# Mutations at the interface between a nanobody and a cyanobacterial DUF433 protein

An asparagine at the end of a target helix stood out in the binding site, where it met CDR1, CDR3 and the framework of the starting nanobody. The target was a DUF433 domain-containing protein from unclassified Cyanobacteriota. Every structure and outcome here reflects a computed prediction of the interface rather than a laboratory measurement.

Target sequence: MNPIETPTQPLSPIALAKTISDLPSIELAAFQEALLTYMIQKTPGVCGGDACIRHTRIPVWLIISFLQNGLNQTDLLRNYPGLTAFDLSITQLYYSLHRQEIDELIIANNLEDLPPTIETIELSHTWRWTDVTTSTP

Starting nanobody: QVQLQESGGGLVQAGGSLRLSCAASGNVSSIYFMGWYRQAPGKEREFVAGIARDYTIYADSVKGRFTISRDNAKNTVYLQMNSLKPEDTAVYYCAAKSRSTNQMYWGQGTQVTVSS

Folding the sequences together gives this model.
Amino acid sequence: MNPIETPTQPLSPIALAKTISDLPSIELAAFQEALLTYMIQKTPGVCGGDACIRHTRIPVWLIISFLQNGLNQTDLLRNYPGLTAFDLSITQLYYSLHRQEIDELIIANNLEDLPPTIETIELSHTWRWTDVTTSTP
Amino acid sequence: QVQLQESGGGLVQAGGSLRLSCAASGNVSSIYFMGWYRQAPGKEREFVAGIARDYTIYADSVKGRFTISRDNAKNTVYLQMNSLKPEDTAVYYCAAKSRSTNQMYWGQGTQVTVSS
């Protein structure tokens, strides 16, 4: 008799994906909408509160800007190794649903408003921070 | 209309360094992206480095050797090229993307030749 996992044990990633894939269409759509709110976060003190990829300081508008300028997914993943292909897919989905928001952010971040030199940002160790509570520039 | 003028190209020995400059003029207030692209003879133009706000991105072949930076007061972007290799030989083009026209503007290009 095989032991049955208790309801309190976490599902494996594969078992979780099967559970989600078996949802009726209405519930799957609701799951997708909810997933976006966890995968794209607006957090005070992170990117000025702009939409960012979860647990990173990488704003959606930046990724969209690079894609619109001929960079491909391979270039993005090599330059930002904390990102996954799924992160990029979710970011593009967010943009398709929030075009005006992101386009306005691209306009607001034009180059004439920024200093000529960029401070070194140690992104490789801090990209997946979840606990940013301060308004730090 | 945005005009881009590259400078700083030339001949250098392998292992050497060059610094390219790209000065933007005209309607520069809506530029949100600037970058460098290159084209070797018989090849397609390829991305080298780009900058949006204070974020930079590089092609894998140049990452760690090339550095893009900008001087916003002069509307100028630089490409510092270190540890140059013969395969870096190309015409280097500056490009800028304007949000207001949604157009990519190109410079005339500057030749970089790396001798072995």

Residues were numbered sequentially along each chain, not by an antibody scheme. The asparagine, target Asn69, lay beside a hydrophobic patch that included target Phe66 and Leu71. Each mutant was made from and compared with the current lead, initially the starting nanobody, and all mutations were in the binder.

## 1. p.Tyr32Asn + p.Ala52Pro + p.Tyr55Gly

The mutant p.Tyr32Asn + p.Ala52Pro + p.Tyr55Gly was predicted to bind far worse. In CDR1, Tyr32 had rested against target Ser65 and Ile106 and hydrogen-bonded to Asn69. In CDR2, Ala52 had touched target Phe66, while binder Tyr55 had covered target Pro59, Trp61 and Leu62. The mutant could not be placed reliably. Removing both rings probably cost buried surface, and proline may have distorted CDR2, but these effects were not separated.

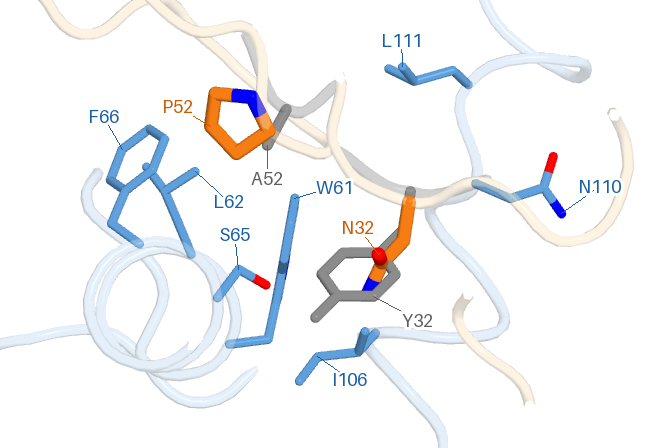
Mutations p.Tyr32Asn + p.Ala52Pro on the earlier pose near target Ser65, Phe66 and Ile106, with old side chains gray, new ones orange and target residues blue. Dashes in these pictures mark polar contacts in a single prediction; a bond that most other predictions lack is treated as absent in the text.

## 2. p.Tyr32Asn + p.Phe33Lys + p.Met104Gln

Combining p.Tyr32Asn + p.Phe33Lys + p.Met104Gln was computed to be highly unfavorable. Binder Tyr32, Phe33 and the CDR3 residue Met104 had surrounded target Asn69, with Phe33 also reaching target Phe66. No dependable binding geometry emerged. All the replacements were more polar, and a charged lysine plausibly suited the aromatic neighborhood poorly.

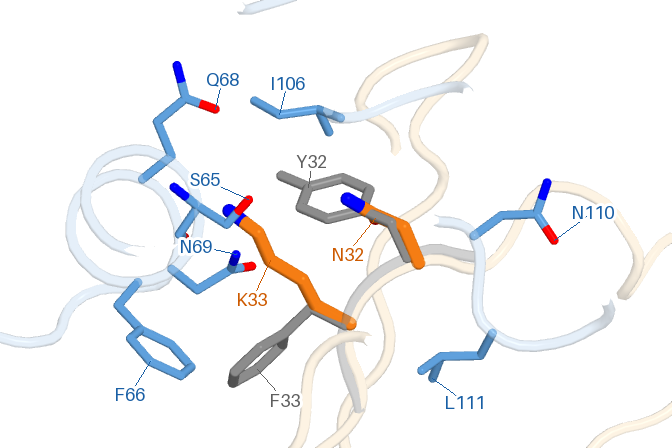
Mutations p.Phe33Lys + p.Tyr32Asn on the earlier pose, with target Ser65, Phe66 and Asn69.

## 3. p.Ser29Arg + p.Phe33Pro + p.Arg99Gln

Together, p.Ser29Arg + p.Phe33Pro + p.Arg99Gln were predicted to diminish binding sharply. Ser29 in CDR1 had only grazed target Asn110 and Glu112, whereas Arg99 in CDR3 had formed a salt bridge with target Asp103 and lain along Ile106 and Ile107. Glutamine lacked the charge for that bridge, and proline removed both the ring and the backbone NH of binder Phe33. Either could have contributed, although the mutant's placement was too uncertain to tell.

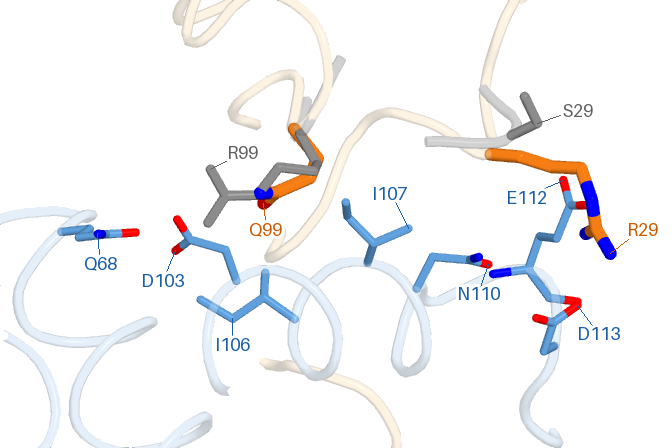
Mutations p.Ser29Arg + p.Arg99Gln on the earlier pose, with target Asp103, Ile107, Asn110 and Glu112.

## 4. p.Ser29Arg + p.Tyr32Asp + p.Ile51Pro

The set p.Ser29Arg + p.Tyr32Asp + p.Ile51Pro was predicted to be severely damaging, and it gave no trustworthy complex. Aspartate put a short, charged group where binder Tyr32 had covered target Ile106. Binder Ser29 was peripheral, and Ile51 in CDR2 had merely brushed target Leu111, so any harm from proline more likely arose in the nanobody's own backbone.

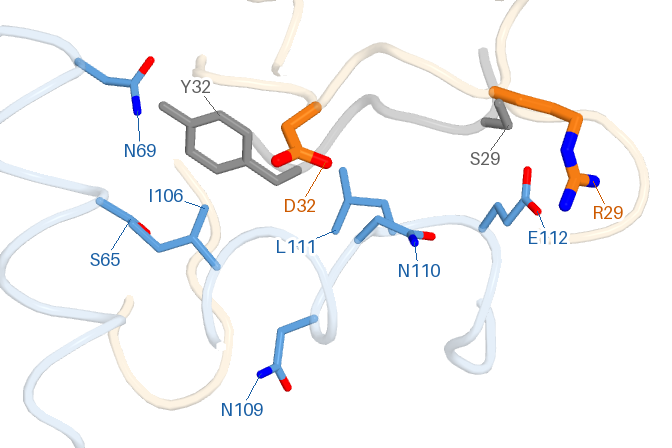
Mutations p.Tyr32Asp + p.Ser29Arg on the earlier pose, with target Ser65, Asn69, Ile106 and Asn110.

## 5. p.Gly50Gln

On its own, p.Gly50Gln was computed to be unfavorable. Gly50, at the start of CDR2, had made no persistent target contact, and the mutant's position could not be resolved with confidence. One possibility was that a long side chain found too little room beside neighbors such as binder Phe33.

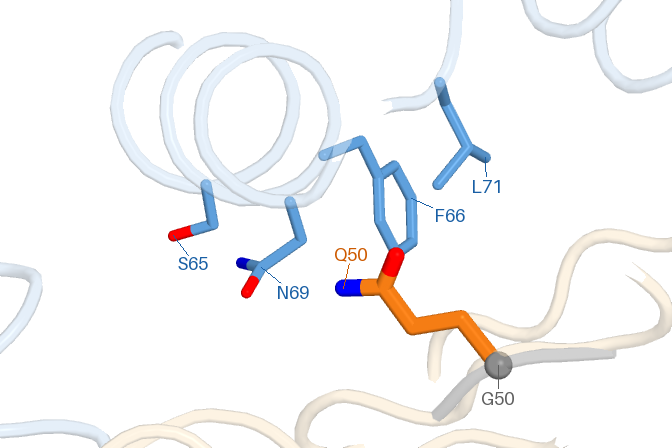
Mutation p.Gly50Gln on the earlier pose, with target Phe66, Asn69 and Leu71.

## 6. p.Lys97Asn

The CDR3 mutation p.Lys97Asn was predicted to boost binding. Lysine had leaned on target Asn69 and hydrogen-bonded to the backbone of Gln68. Asparagine kept the packing and bonded to target Asn69 instead. A short, neutral amide can both donate and accept hydrogen bonds, and it probably suited this spot better than a partly buried charge. This mutant became the current lead.

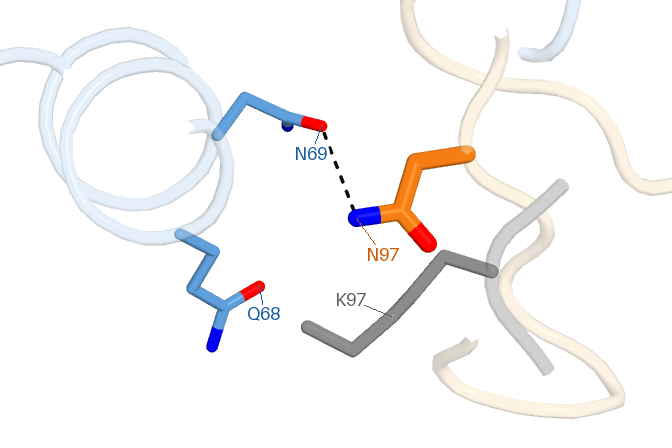
Mutation p.Lys97Asn beside target Gln68 and Asn69.

## 7. p.Ile31Val + p.Phe33Val + p.Gly50Gln

Predicted binding was essentially unchanged by p.Ile31Val + p.Phe33Val + p.Gly50Gln, and the mutations were not kept. In CDR1, Val31 preserved a main-chain hydrogen bond with target Leu111, while binder Val33 held target Asn69 but no longer reached Phe66. Binder Gln50 now lay against target Phe66 and Leu71 and bonded to the Asn69 backbone. Glutamine thus appeared to take over surface vacated by the phenylalanine ring.

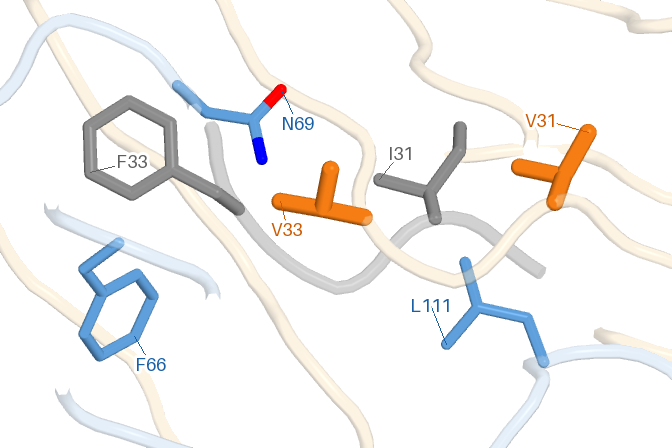
Mutations p.Phe33Val + p.Ile31Val with target Phe66, Asn69 and Leu111.

## 8. p.Gly50Gln + p.Asp54Asn + p.Tyr58Phe

The CDR2 mutant p.Gly50Gln + p.Asp54Asn + p.Tyr58Phe was predicted to bind worse. Where Asp54 had lacked a stable partner, asparagine engaged a target loop at Ile118, Glu119 and Ile121, and binder Thr56 paired with the backbone of target Ile121 and Leu123. Binder Phe58 kept a main-chain bond to target Asn79 and added contact with Glu122.

Binder Gln50 again reached target Phe66 and Asn69. However, binder Phe33 lost target Phe66, binder Tyr32 lost target Ser65, and binder Arg99 lost a bond to target Gln68. Crowding between Gln50 and the retained Phe33 may have outweighed the new loop contacts.

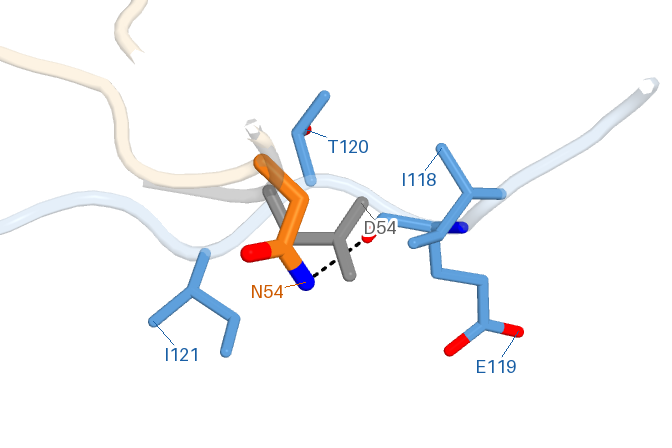
Mutation p.Asp54Asn near target Ile118, Glu119 and Ile121, with the old binder overlaid on the new pose.

## 9. p.Phe33Val + p.Gly50Gln + p.Asp54Asn

The combination p.Phe33Val + p.Gly50Gln + p.Asp54Asn was predicted to be advantageous and became the current lead, retaining Asn97. Binder Val33 sat against target Ser65 and Asn69. Binder Gln50 packed against target Phe66 and Asn69 and hydrogen-bonded to both backbones. Binder Asn54 touched target Ile118, bonded to the Glu119 backbone and paired main chains with Ile121.

The nanobody shifted, and its framework Tyr37 gained bonds to the backbone of target Gly70 and Leu71, while CDR1 gave up hydrogen bonds to target Asn69, Asn110 and Leu111. Valine probably made room for glutamine, and a neutral residue 54 may have approached the acidic target loop more easily, but the predicted gain belonged to the set.

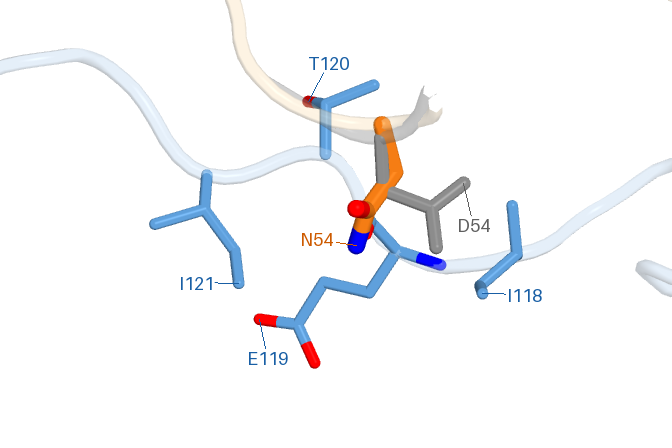
Mutation p.Asp54Asn beside target Ile118 through Ile121, with the old binder overlaid on the new pose.

## 10. p.Thr56Asn

In CDR2, p.Thr56Asn was predicted to diminish binding greatly. Threonine had rested on target Thr120 and paired its backbone with Ile121 and Leu123, and asparagine kept all but the Leu123 bond. The nanobody moved, recovering some earlier CDR1 contacts but losing others, as well as the bond from its Tyr37 to target Gly70. Beta-branched threonine favors an extended backbone and may have held this strand-like pairing in register.

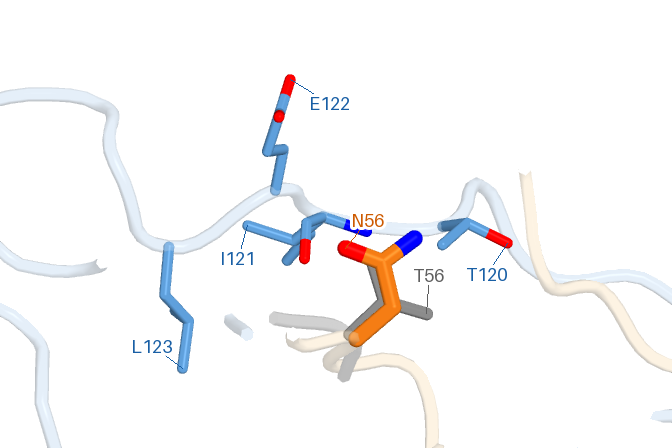
Mutation p.Thr56Asn with target Thr120, Ile121 and Leu123.

## 11. p.Met104Phe

The mutation p.Met104Phe was computed to be strongly unfavorable. In the current lead, this CDR3 methionine lay over target Asn69 and Gly70, where the helix turned into a loop. The mutant had no reliable placement, but a rigid ring plausibly could not follow that contour as flexible methionine did.

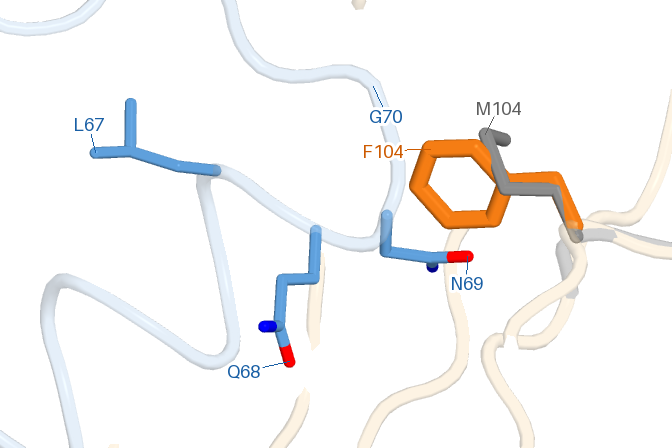
Mutation p.Met104Phe on the earlier pose, with target Asn69 and Gly70.

## 12. p.Val33Phe

With the reversion p.Val33Phe, the nanobody was predicted to bind far worse. The ring still touched target Asn69 but not Ser65. Binder Tyr32 switched its hydrogen bond from target Gln68 to Asn69, binder Asn97 gained contact with that same asparagine, and binder Tyr37 lost its hold on target Gly70. This mutant isolated the value of valine in the current lead and supported the inference that Phe33 and Gln50 competed for space.

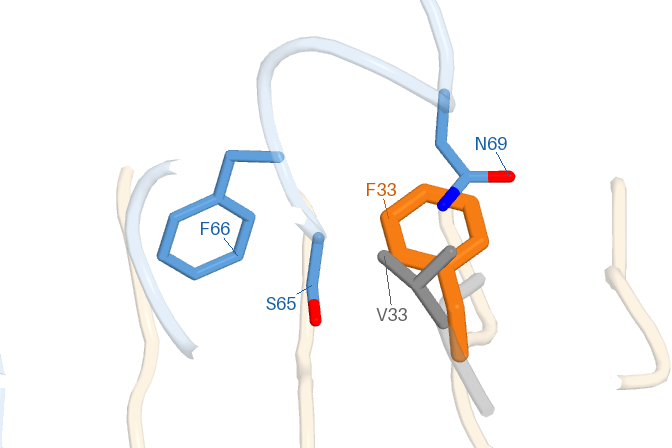
Mutation p.Val33Phe with target Ser65, Phe66 and Asn69.

## 13. p.Ile51Val + p.Tyr58Arg + p.Ala59Ser

The CDR2 mutations p.Ile51Val + p.Tyr58Arg + p.Ala59Ser were predicted to be tolerated, with no clear gain, so the current lead stood. Arginine replaced the tyrosine's packing against target Glu122 with a salt bridge. Binder residues 51 and 59 stayed in glancing contact with target Phe66 and Asn79, respectively. The charge pair may simply have repaid the lost ring contact, since exposed salt bridges often add little.

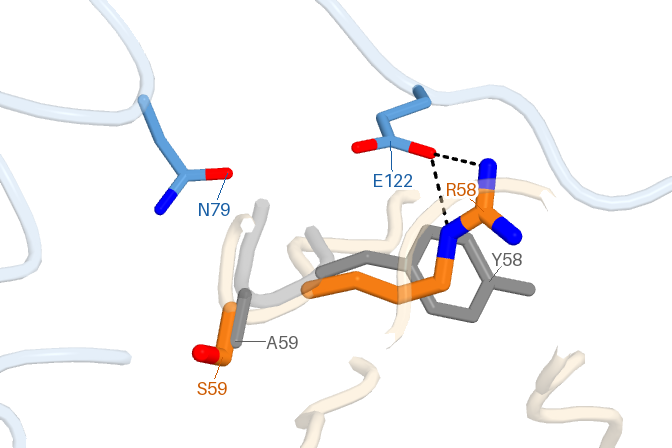
Mutations p.Tyr58Arg + p.Ala59Ser with target Asn79 and Glu122.

## 14. p.Tyr32Phe

The CDR1 mutation p.Tyr32Phe was predicted to be highly damaging. Without its hydroxyl, the ring lost the hydrogen bond to target Gln68 and traded Ser65 for Asn110, while staying on Ile106. Despite some new packing elsewhere, binder Tyr37 lost contacts with target Gly70 and Leu71, and binder Arg53 left target Trp61. The hydroxyl therefore seemed to help position the wider interface.

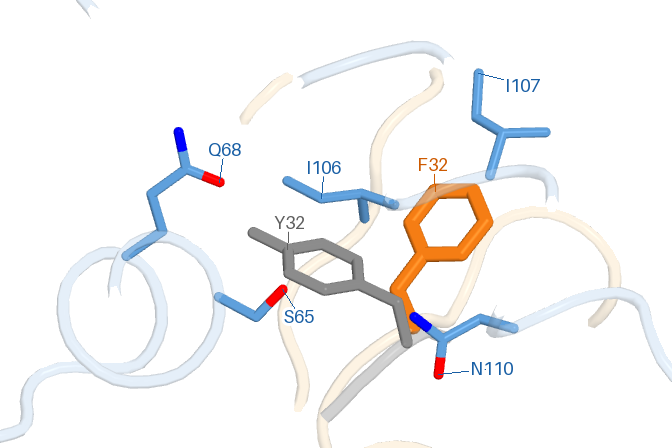
Mutation p.Tyr32Phe with target Ser65, Gln68, Ile106 and Asn110.

## 15. p.Val33Ser

Introducing p.Val33Ser was predicted to diminish binding steeply. Valine had fitted against target Ser65 and Asn69, whereas the serine mutant yielded no convincing complex. Small size alone was evidently insufficient, and the position probably needed some nonpolar bulk, short of a full ring.

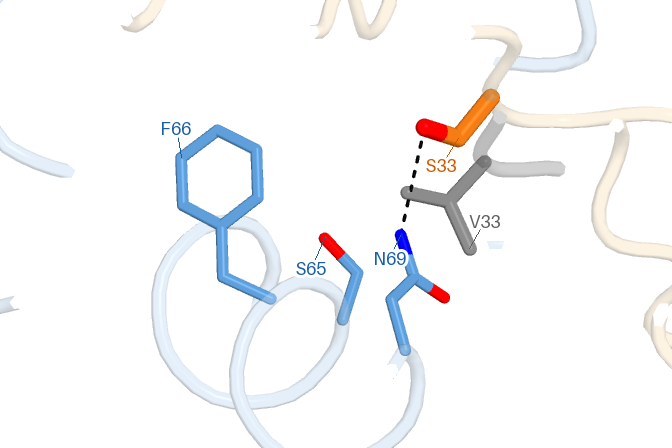
Mutation p.Val33Ser with target Ser65, Phe66 and Asn69.

## 16. p.Ala59Val

The mutation p.Ala59Val was computed to be roughly neutral and was not carried forward. Alanine and valine alike only skimmed target Asn79. As with serine earlier, this end of CDR2 appeared to accept a small substitution without gaining from it.

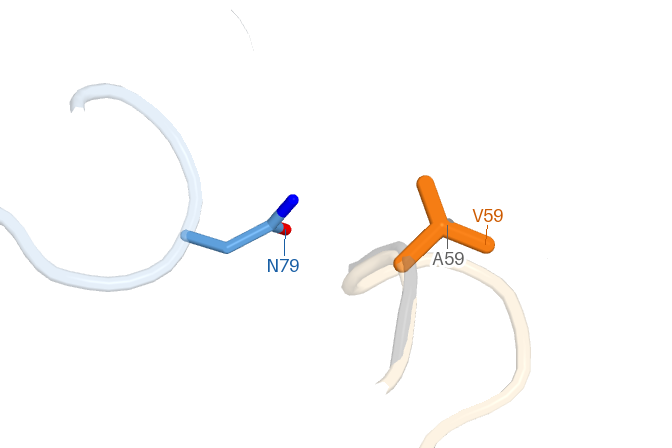
Mutation p.Ala59Val beside target Asn79.

## 17. p.Ile31Ser

The p.Ile31Ser mutant was predicted to bind much worse and could not be positioned with confidence. In the current lead, Ile31 made only marginal contact with target Asn110, so the contacts did not explain the result. A branched hydrophobic residue may have supported the shape of CDR1, consistent with the tolerance of valine in mutant 7.

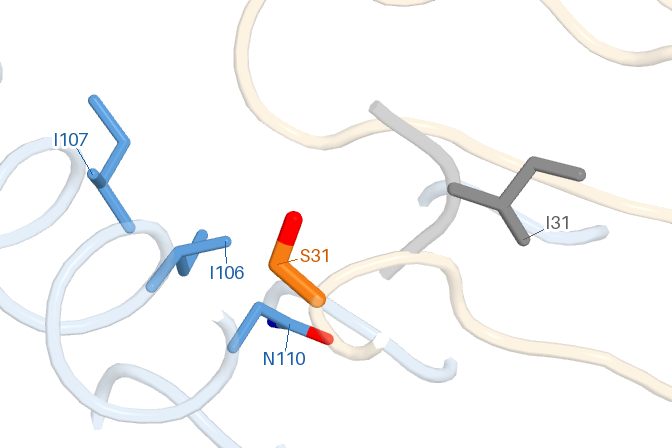
Mutation p.Ile31Ser on the earlier pose, with target Ile106, Ile107 and Asn110.

## 18. p.Thr56Tyr + p.Tyr58Leu + p.Asn97Leu

Jointly, p.Thr56Tyr + p.Tyr58Leu + p.Asn97Leu were computed to be very unfavorable. Binder Thr56 and Tyr58 had lined the target loop from Thr120 to Leu123. Binder Asn97 had bonded to the backbone of target Gln68 and, through its own main chain, to Asn69. Leucine offered no side-chain hydrogen bond, and a bulky residue 56 may have upset the loop pairing, but without a credible pose the causes remained unresolved.

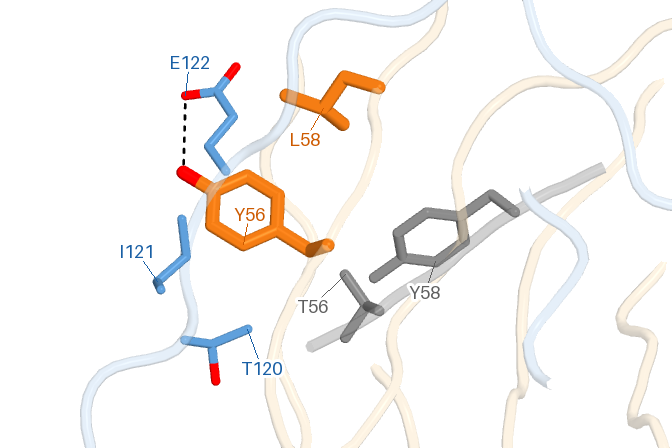
Mutations p.Thr56Tyr + p.Tyr58Leu with target Thr120, Ile121 and Glu122.

## The resulting design and the target's preferences

The best design overall was mutant 9, which carried p.Phe33Val + p.Gly50Gln + p.Asp54Asn + p.Lys97Asn. It was predicted to bind far better than the starting nanobody, with a confidently modelled interface.

Final sequence: QVQLQESGGGLVQAGGSLRLSCAASGNVSSIYVMGWYRQAPGKEREFVAQIARNYTIYADSVKGRFTISRDNAKNTVYLQMNSLKPEDTAVYYCAANSRSTNQMYWGQGTQVTVSS

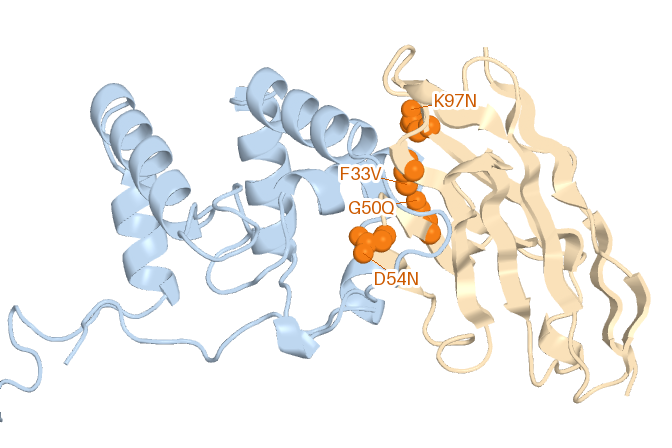
The whole final complex, with the target pale blue, the binder pale orange and side chains that differ from the start as orange spheres.

The predictions favored a binder that enclosed the helix end at target Asn69 with neutral hydrogen-bonding groups and closely fitted nonpolar ones. Binder Tyr32 with its hydroxyl, Tyr37, Gln50 and Asn97 supplied the hydrogen bonds, many to the target backbone. Compact Val33 and flexible Met104 supplied packing, and Gln50 was accommodated only when accompanied by Val33.

They also favored an extended CDR2 along target Ile118 to Leu123, with a neutral amide at binder position 54 and threonine at 56. Nearby, binder Tyr55 covered target Trp61, Leu62, Ile121 and Trp127, and binder Ile57 met target Phe66 and Leu123, although neither was tested alone. Binder positions 51, 58 and 59 allowed some variation without predicted benefit.

The predictions argued against a ring at binder position 33 alongside Gln50, serine at 31 or 33, phenylalanine at 32 or 104, and asparagine at 56. Every mutant with a new proline also fared badly, though always in the company of other mutations. Added contacts did not ensure better predicted binding, and the fit between neighboring side chains appeared to matter more.